The binder covers a largely nonpolar surface on large ribosomal subunit protein uL23, formed by a stretch of chain near the N-terminus, the end of a helix and the phenylalanine-bearing C-terminal tail. It is a 69-residue helical minibinder that lays its third helix across this surface while its first helix meets the tail. All structures here are computed, and the effects on binding are estimates that no experiment has tested.

Target sequence: MKNAHDIIIKPIITEDSMDRLADKKYTFQVAKDANKIEIAKAIEEIFDVKVAKVNTISVKGKEKRMGRYTGFRPDWKKAIVTLEGEKTIEFFDGMY

Starting binder sequence: PPDLSEAEQIALREEGIRAVRRTGDAERVVRRIRRRYPGYPAVHKVVMGVWAYAQLRRRAEEEEEEEHQ

Backbone model:
């Protein structure tokens, strides 16, 4: 089983992902080979929350200025994680 | 090794955020933090906060550029 930080790469913060917060849905970039069970466990471990559902979306890499590959970035996977209960994921607590 | 305390997590995240503000290179900042604190589970949460900050700042900068141009 991969380490949680090998599975959950970074949060995705877009207008669409921010809109989904009202439904307790959080969006992350995840390892291409991660499955829904691994993703859910990783989120629960990192943030100490309960995951009700994971939806994954495979994203074909596109050219970006930060690309390490000619013409294309690596393929990646997006996960939309739905939390169970009232707990939330707070990226910014304690910020000054 | 024992994990980072809540106070240590907050301090490390703030340090990471300041580094992103100075350099604009969130990937490098995150990589440095992970390398400096191997084996600390709480670092995963710290890194997520640093990434979230970097993405929100970039969005705000892009909005300013569009209005200016």
């Amino acid at each position: 089983m991969k380490n949680a930080h090998d599975i959950i790469i970074k949060p995705i913060i877009t207008e669409d992902s921010m809109d989904r917060l009202a439904d307790k849905k959080y969006t992350f970039q995840v390892a291409k080979d991660a499955n829904k069970i691994e993703i859910a466990k990783a989120i629960e471990e990192i943030f100490d929350v309960k995951v009700a559902k994971v939806n994954t979306i495979s994203v074909k890499g596109k050219e970006k200025r930060m690309g390490r590959y000619t013409g294309f970035r690596p393929d990646w996977k997006k996960a939309i994680v739905t939390l169970e209960g009232e707990k939330t994921i707070e990226f910014f607590d304690g910020m000054y | 090794p024992p994990d980072l305390s809540e106070a240590e997590q907050i301090a490390l995240r703030e340090e990471g955020i300041r580094a992103v503000r100075r350099t604009g290179d969130a990937e490098r900042v995150v990589r440095r933090i992970r390398r400096r604190y191997p084996g600390y589970p709480a670092v995963h949460k710290v890194v997520m906060g640093v990434w979230a900050y970097a993405q929100l700042r970039r969005r705000a900068e892009e909005e300013e550029e569009e209005e200016h141009q």

At the outset, binder M48 lies among target I8, K10, P11, F47 and F91, and W51 rests against target K10 and P11. Binder Q55 hydrogen bonds to the backbone of target P11 and I13, while R13 and I17 reach the tail. Each mutant is built on the working design, the best so far, and compared with it. Changes always name binder residues.

The mutant carrying E6R in the first helix and R59L in the third is predicted to bind more tightly. E6 has no steady partner, whereas R6 forms a salt bridge with target D93. L59 touches target T14 as the arginine did, but without a charge. The new ion pair is a plausible source of the gain, although the two changes are not separated. Both enter the working design.

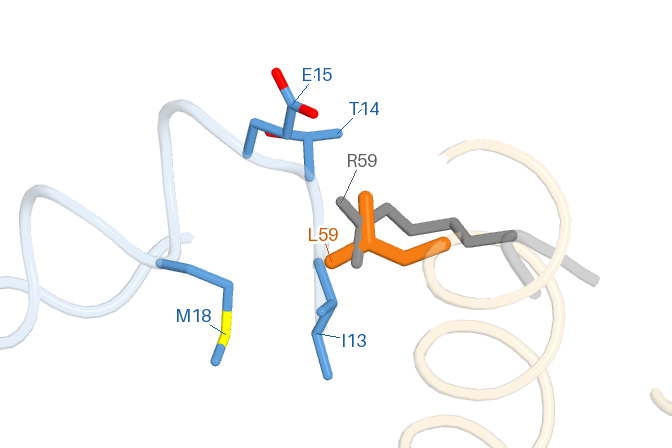
R59L beside target I13, T14, E15 and M18, with the old side chain in gray, the new one in orange and target residues in blue. Each close-up shows one of several predicted models, with close polar atoms joined by dashes; the text follows the consensus of the predictions, so the two can differ.

E14D in the first helix, together with M48Y in the third, gives a poorer predicted binder. The shorter D14 loses a faint contact with target M95. Y48 keeps the methionine's neighbors, adds target P11 and I46, and hydrogen bonds to the backbone of I8, while binder H44 loses I46. A rigid ring may fit this site less comfortably than a flexible methionine, despite its extra contacts.

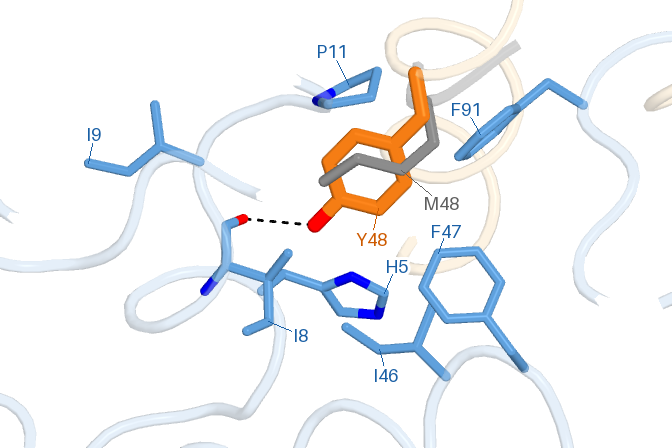
M48Y with target I8, P11, I46, F47 and F91.

Combining R6P and R13L in the first helix with A52F in the third leaves predicted binding about the same. The salt bridge and backbone hydrogen bond to target D93 both disappear. In exchange, L13 meets target F91 and M95, and F52 touches I13 and F92. Nonpolar contact may offset the polar losses, but the changes are not kept.

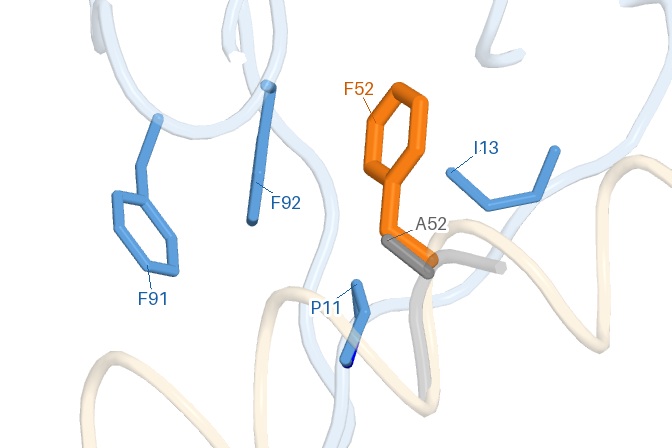
A52F with target P11, I13, F91 and F92.

The third-helix pair A52L and L56M is computed to be unfavorable. L52 adds target I13 and M95 to the alanine's contacts with F91 and F92, while M56 gives up M18 and F92 and picks up M95. Binder R13 also loses its hold on target F92 and D93, suggesting that the new side chains unsettle the tail.

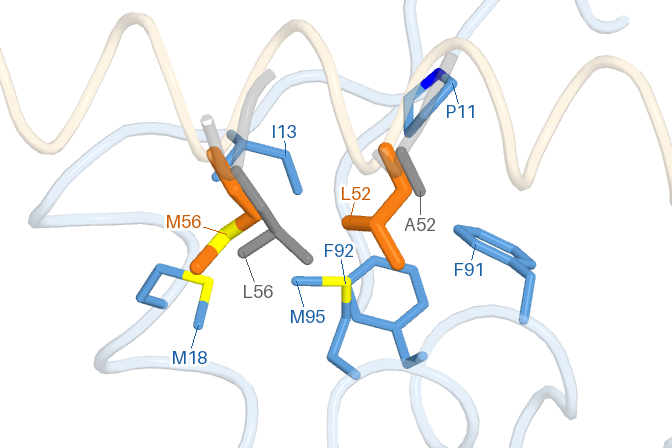
A52L and L56M with target I13, M18, F91, F92 and M95.

L56M alone makes no appreciable difference to predicted binding. The methionine retains target I13 and F92 and loses only M18. This points to A52L, or its combination with M56, as the trouble in the preceding mutant. Leucine stays in the working design.

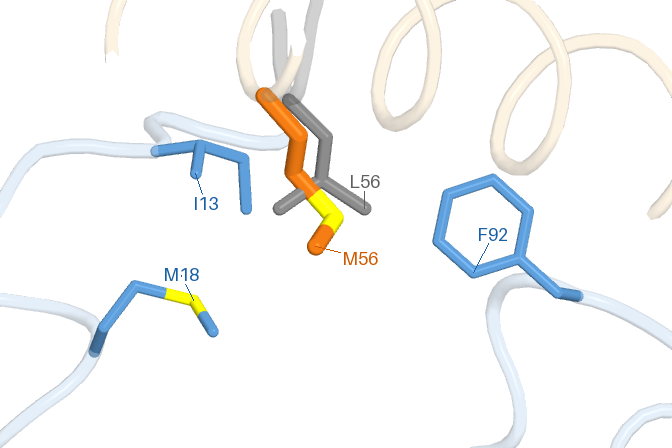
L56M with target I13, M18 and F92.

With E14K, in the first helix, the design is more likely to bind, by the model. Where glutamate only grazes target M95, lysine lies against it, and binder M48 gains a contact with target F28. Lysine's long hydrocarbon stem can cover a methionine, and its positive charge may also suit a tail that carries acidic groups. K14 is carried forward.

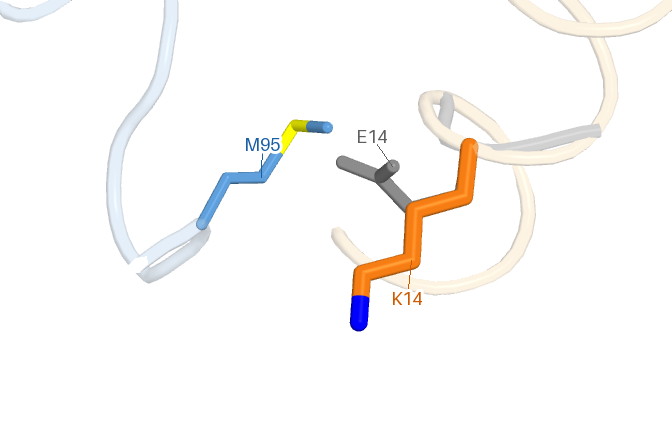
E14K with target M95.

S5T, in the loop before the first helix, paired with R13V is predicted to bind much more weakly. Neither serine nor threonine at position 5 has a steady target contact. R13, however, hydrogen bonds to the backbone of target F91 and D93 and touches F92 and M95, and valine retains only M95. The likely cost is the loss of those bonds with little new nonpolar contact to replace them.

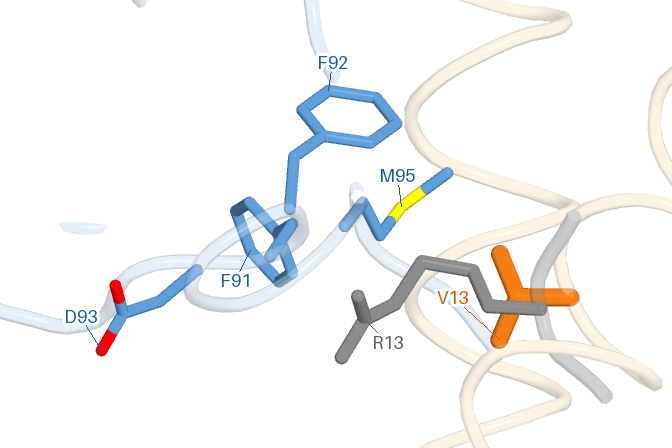
R13V with target F91, F92, D93 and M95.

I17N, farther along the first helix, makes a poorer predicted binder. Isoleucine lies against target F92 and M95, but the polar asparagine merely brushes M95, and binder R13 and K14 lose that residue too. With the tail arranged this way, position 17 appears to need a greasy side chain.

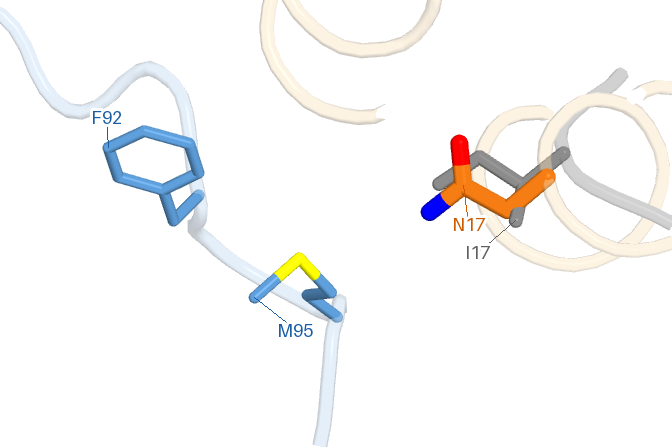
I17N with target F92 and M95.

The model also finds the mutant with K14A and I17T less likely to bind. A14 no longer reaches target M95, and T17 loses F92 and hardly meets M95. Both changes withdraw hydrocarbon from the same methionine, so either or both may be responsible.

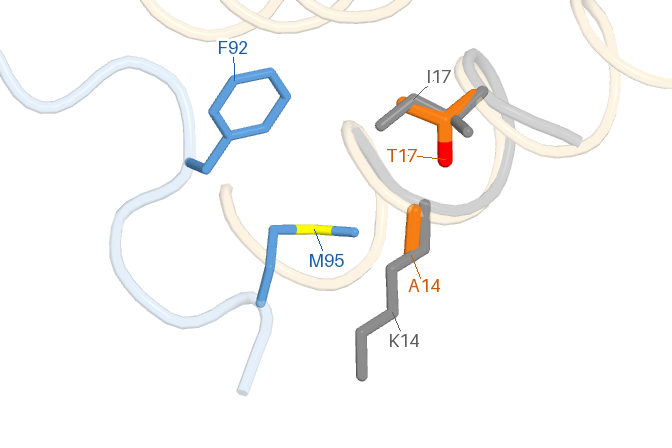
I17T and K14A with target F92 and M95.

H44L and M48W, a turn apart on the third helix, are computed to be strongly unfavorable together. In the working design, H44 touches target H5, I8 and I46 and hydrogen bonds to the I8 backbone, while M48 nestles among I8, I9, K10, P11, F28, F47 and F91. The mutant cannot be placed reliably on the target, so its contacts are unknown. Leucine cannot make the histidine's hydrogen bond, and tryptophan may be too bulky for the methionine's site.

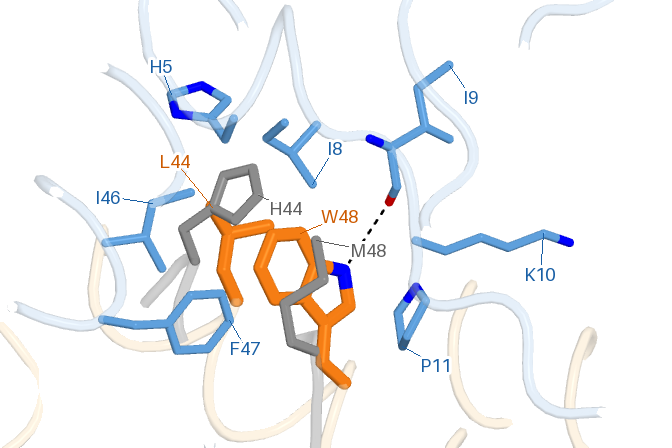
M48W and H44L with target H5, I8, K10, P11, I46 and F47.

M48N by itself gives a far poorer predicted binder. Again the model finds no dependable placement. A short amide is an unlikely substitute for methionine in such nonpolar surroundings. Taken with the tyrosine and tryptophan mutants, this suggests that the site favors a side chain both hydrophobic and pliable.

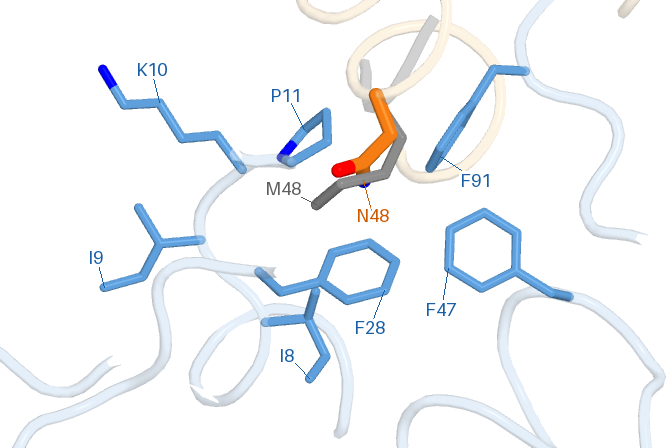
M48N with target I8, I9, P11, F28, F47 and F91.

A mutant with I10Y in the first helix and V43L in the third is predicted to bind more weakly. Position 43 has no steady target contact before or after. Y10 keeps target G94 and adds M95, but binder K14 loses M95 and the salt bridge from R6 to target D93 breaks. The ring may win its contact at its neighbors' expense.

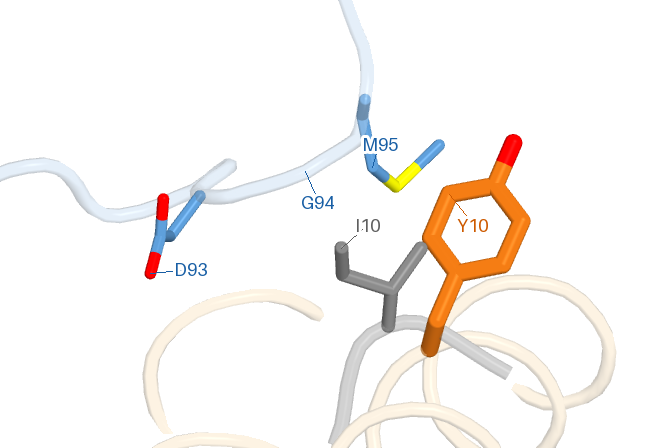
I10Y with target D93, G94 and M95.

I33L, in the second helix, is computed to be essentially neutral. Neither isomer makes steady contact with the target, which fits the lack of effect, and the working design stays as it is.

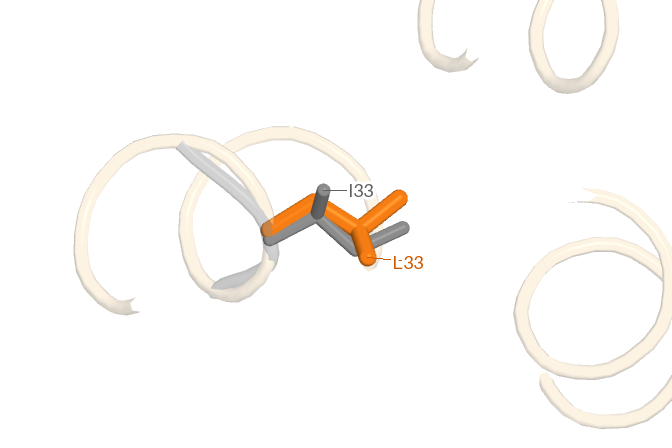
I33L, with no target residue near enough to be drawn.

Bringing R13V, I17N and I33L together yields a better predicted binder. The contacts with the tail are reorganized. V13 gives up the arginine's backbone hydrogen bonds and lies against target F91 and Y96, and N17 trades F92 and M95 for Y96. Binder Q9 and I10 gain F91, R6 moves its salt bridge from target D93 to E90, and K14 leaves M95. L33 remains out of contact.

R13V and I17N each appeared earlier in a weaker predicted binder, so their effects evidently depend on context. One reading is that removing R13 and I17 together lets the tail settle differently, with its aromatic rings against the first helix, though a contribution from L33 cannot be excluded. All three changes join the working design.

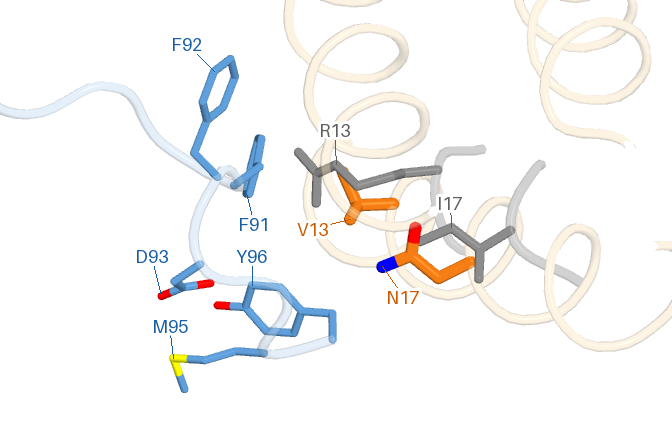
R13V and I17N with target F91, F92, D93, M95 and Y96.

S5T with the third-helix change E61L leaves the design about as likely to bind, by the model. Neither position has a steady target contact in either form, and neither change is kept. The tolerance of T5 here supports the inference that R13V caused the earlier loss when the two were paired.

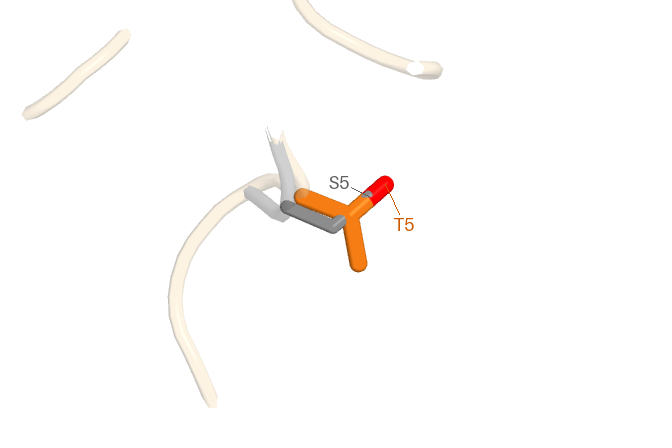
S5T, with no target residue near enough to be drawn.

Q9K in the first helix with W51R in the third is predicted to bind far more weakly. Q9 had touched target F91, and W51 had covered K10 and P11, but the mutant's position on the target is too uncertain to assign contacts. Tryptophan offers a flat face to proline and to a lysine's stem, whereas arginine could bring a like charge near K10. That is a reasonable explanation, though Q9K may share the cost.

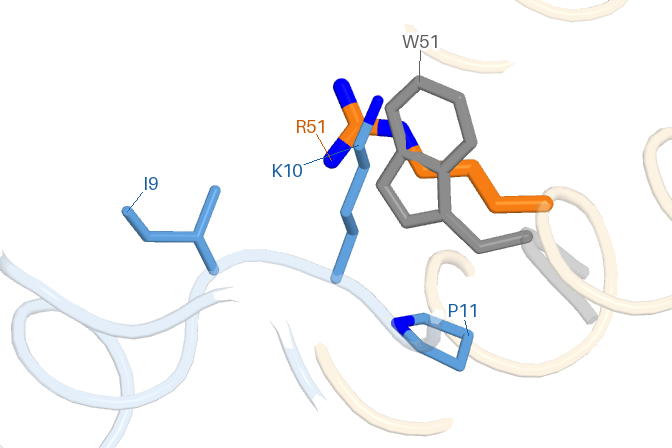
W51R with target I9, K10 and P11.

L56M, made on the current working design, is computed to be unfavorable. Both side chains touch target I13 and M18, with methionine exchanging D93 for F92. These contacts do not explain the loss, but a change that was neutral earlier is no longer so alongside the rearranged tail.

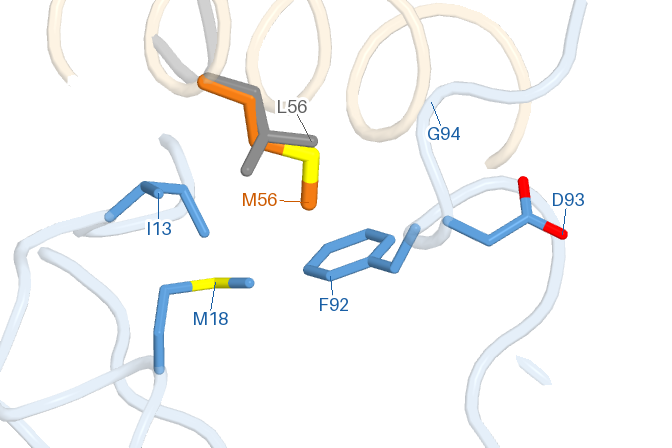
L56M with target I13, M18, F92 and D93.

Q9Y, W51Q and Q55D together make a much poorer predicted binder. Y9 loses target F91 and only skims E90, and Q51 makes scant contact with K10 and P11. D55 still touches target I13 but lacks the hydrogen bonds to the P11 and I13 backbone, consistent with a shorter side chain that has no amide donor. Binder I10 and V13 also lose F91, and N17 loses Y96. With both helices affected, no single change can be held responsible.

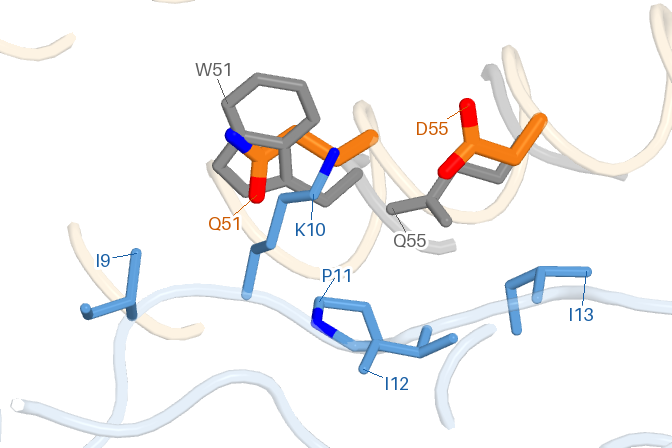
Q55D and W51Q with target K10, P11, I12 and I13.

The best design overall carries E6R, R13V, E14K, I17N, I33L and R59L. It is predicted to bind far more tightly than the starting binder, and its interface is modeled with confidence.

Final binder sequence: PPDLSRAEQIALVKEGNRAVRRTGDAERVVRRLRRRYPGYPAVHKVVMGVWAYAQLRRLAEEEEEEEHQ

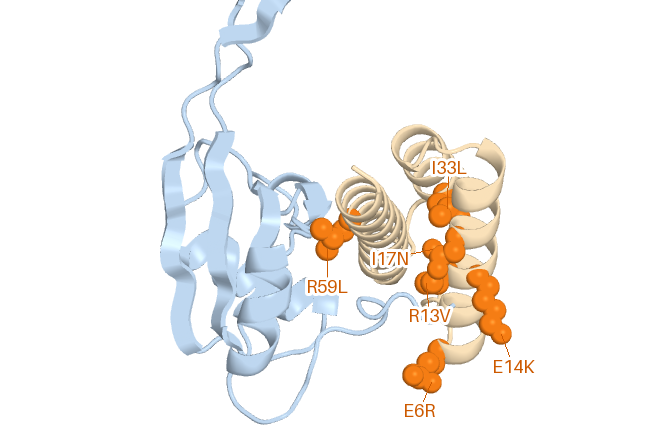
The whole final complex, with the target in pale blue, the binder in pale orange and side chains that differ from the start as orange spheres.

The predictions favor a binder whose third helix holds a flexible, nonpolar M48 against target I8, I9, K10, F47 and F92, a broad aromatic W51 over K10 and P11, and a Q55 amide that hydrogen bonds to the backbone of P11 and I13. Around these, they favor keeping binder H44 next to target H5, a small A52 against I13 and F92, and L56 beside I13 and M18. The support is clearest for M48 and L56, since the others were changed only in combinations.

On the first helix, the favored arrangement pairs binder R6 with an acidic residue of the target's tail, E90 in the final design, and sets Q9, I10, V13, K14 and N17 around the rings of target F91 and Y96. Positions 13 and 17 are best chosen together, because the modeled tail can lie in more than one way. The predictions argue against a short polar residue or a bulky ring at 48, against trading W51 for a polar or charged side chain, and against removing hydrogen bonds or nonpolar contacts at the tail without offering it something in return.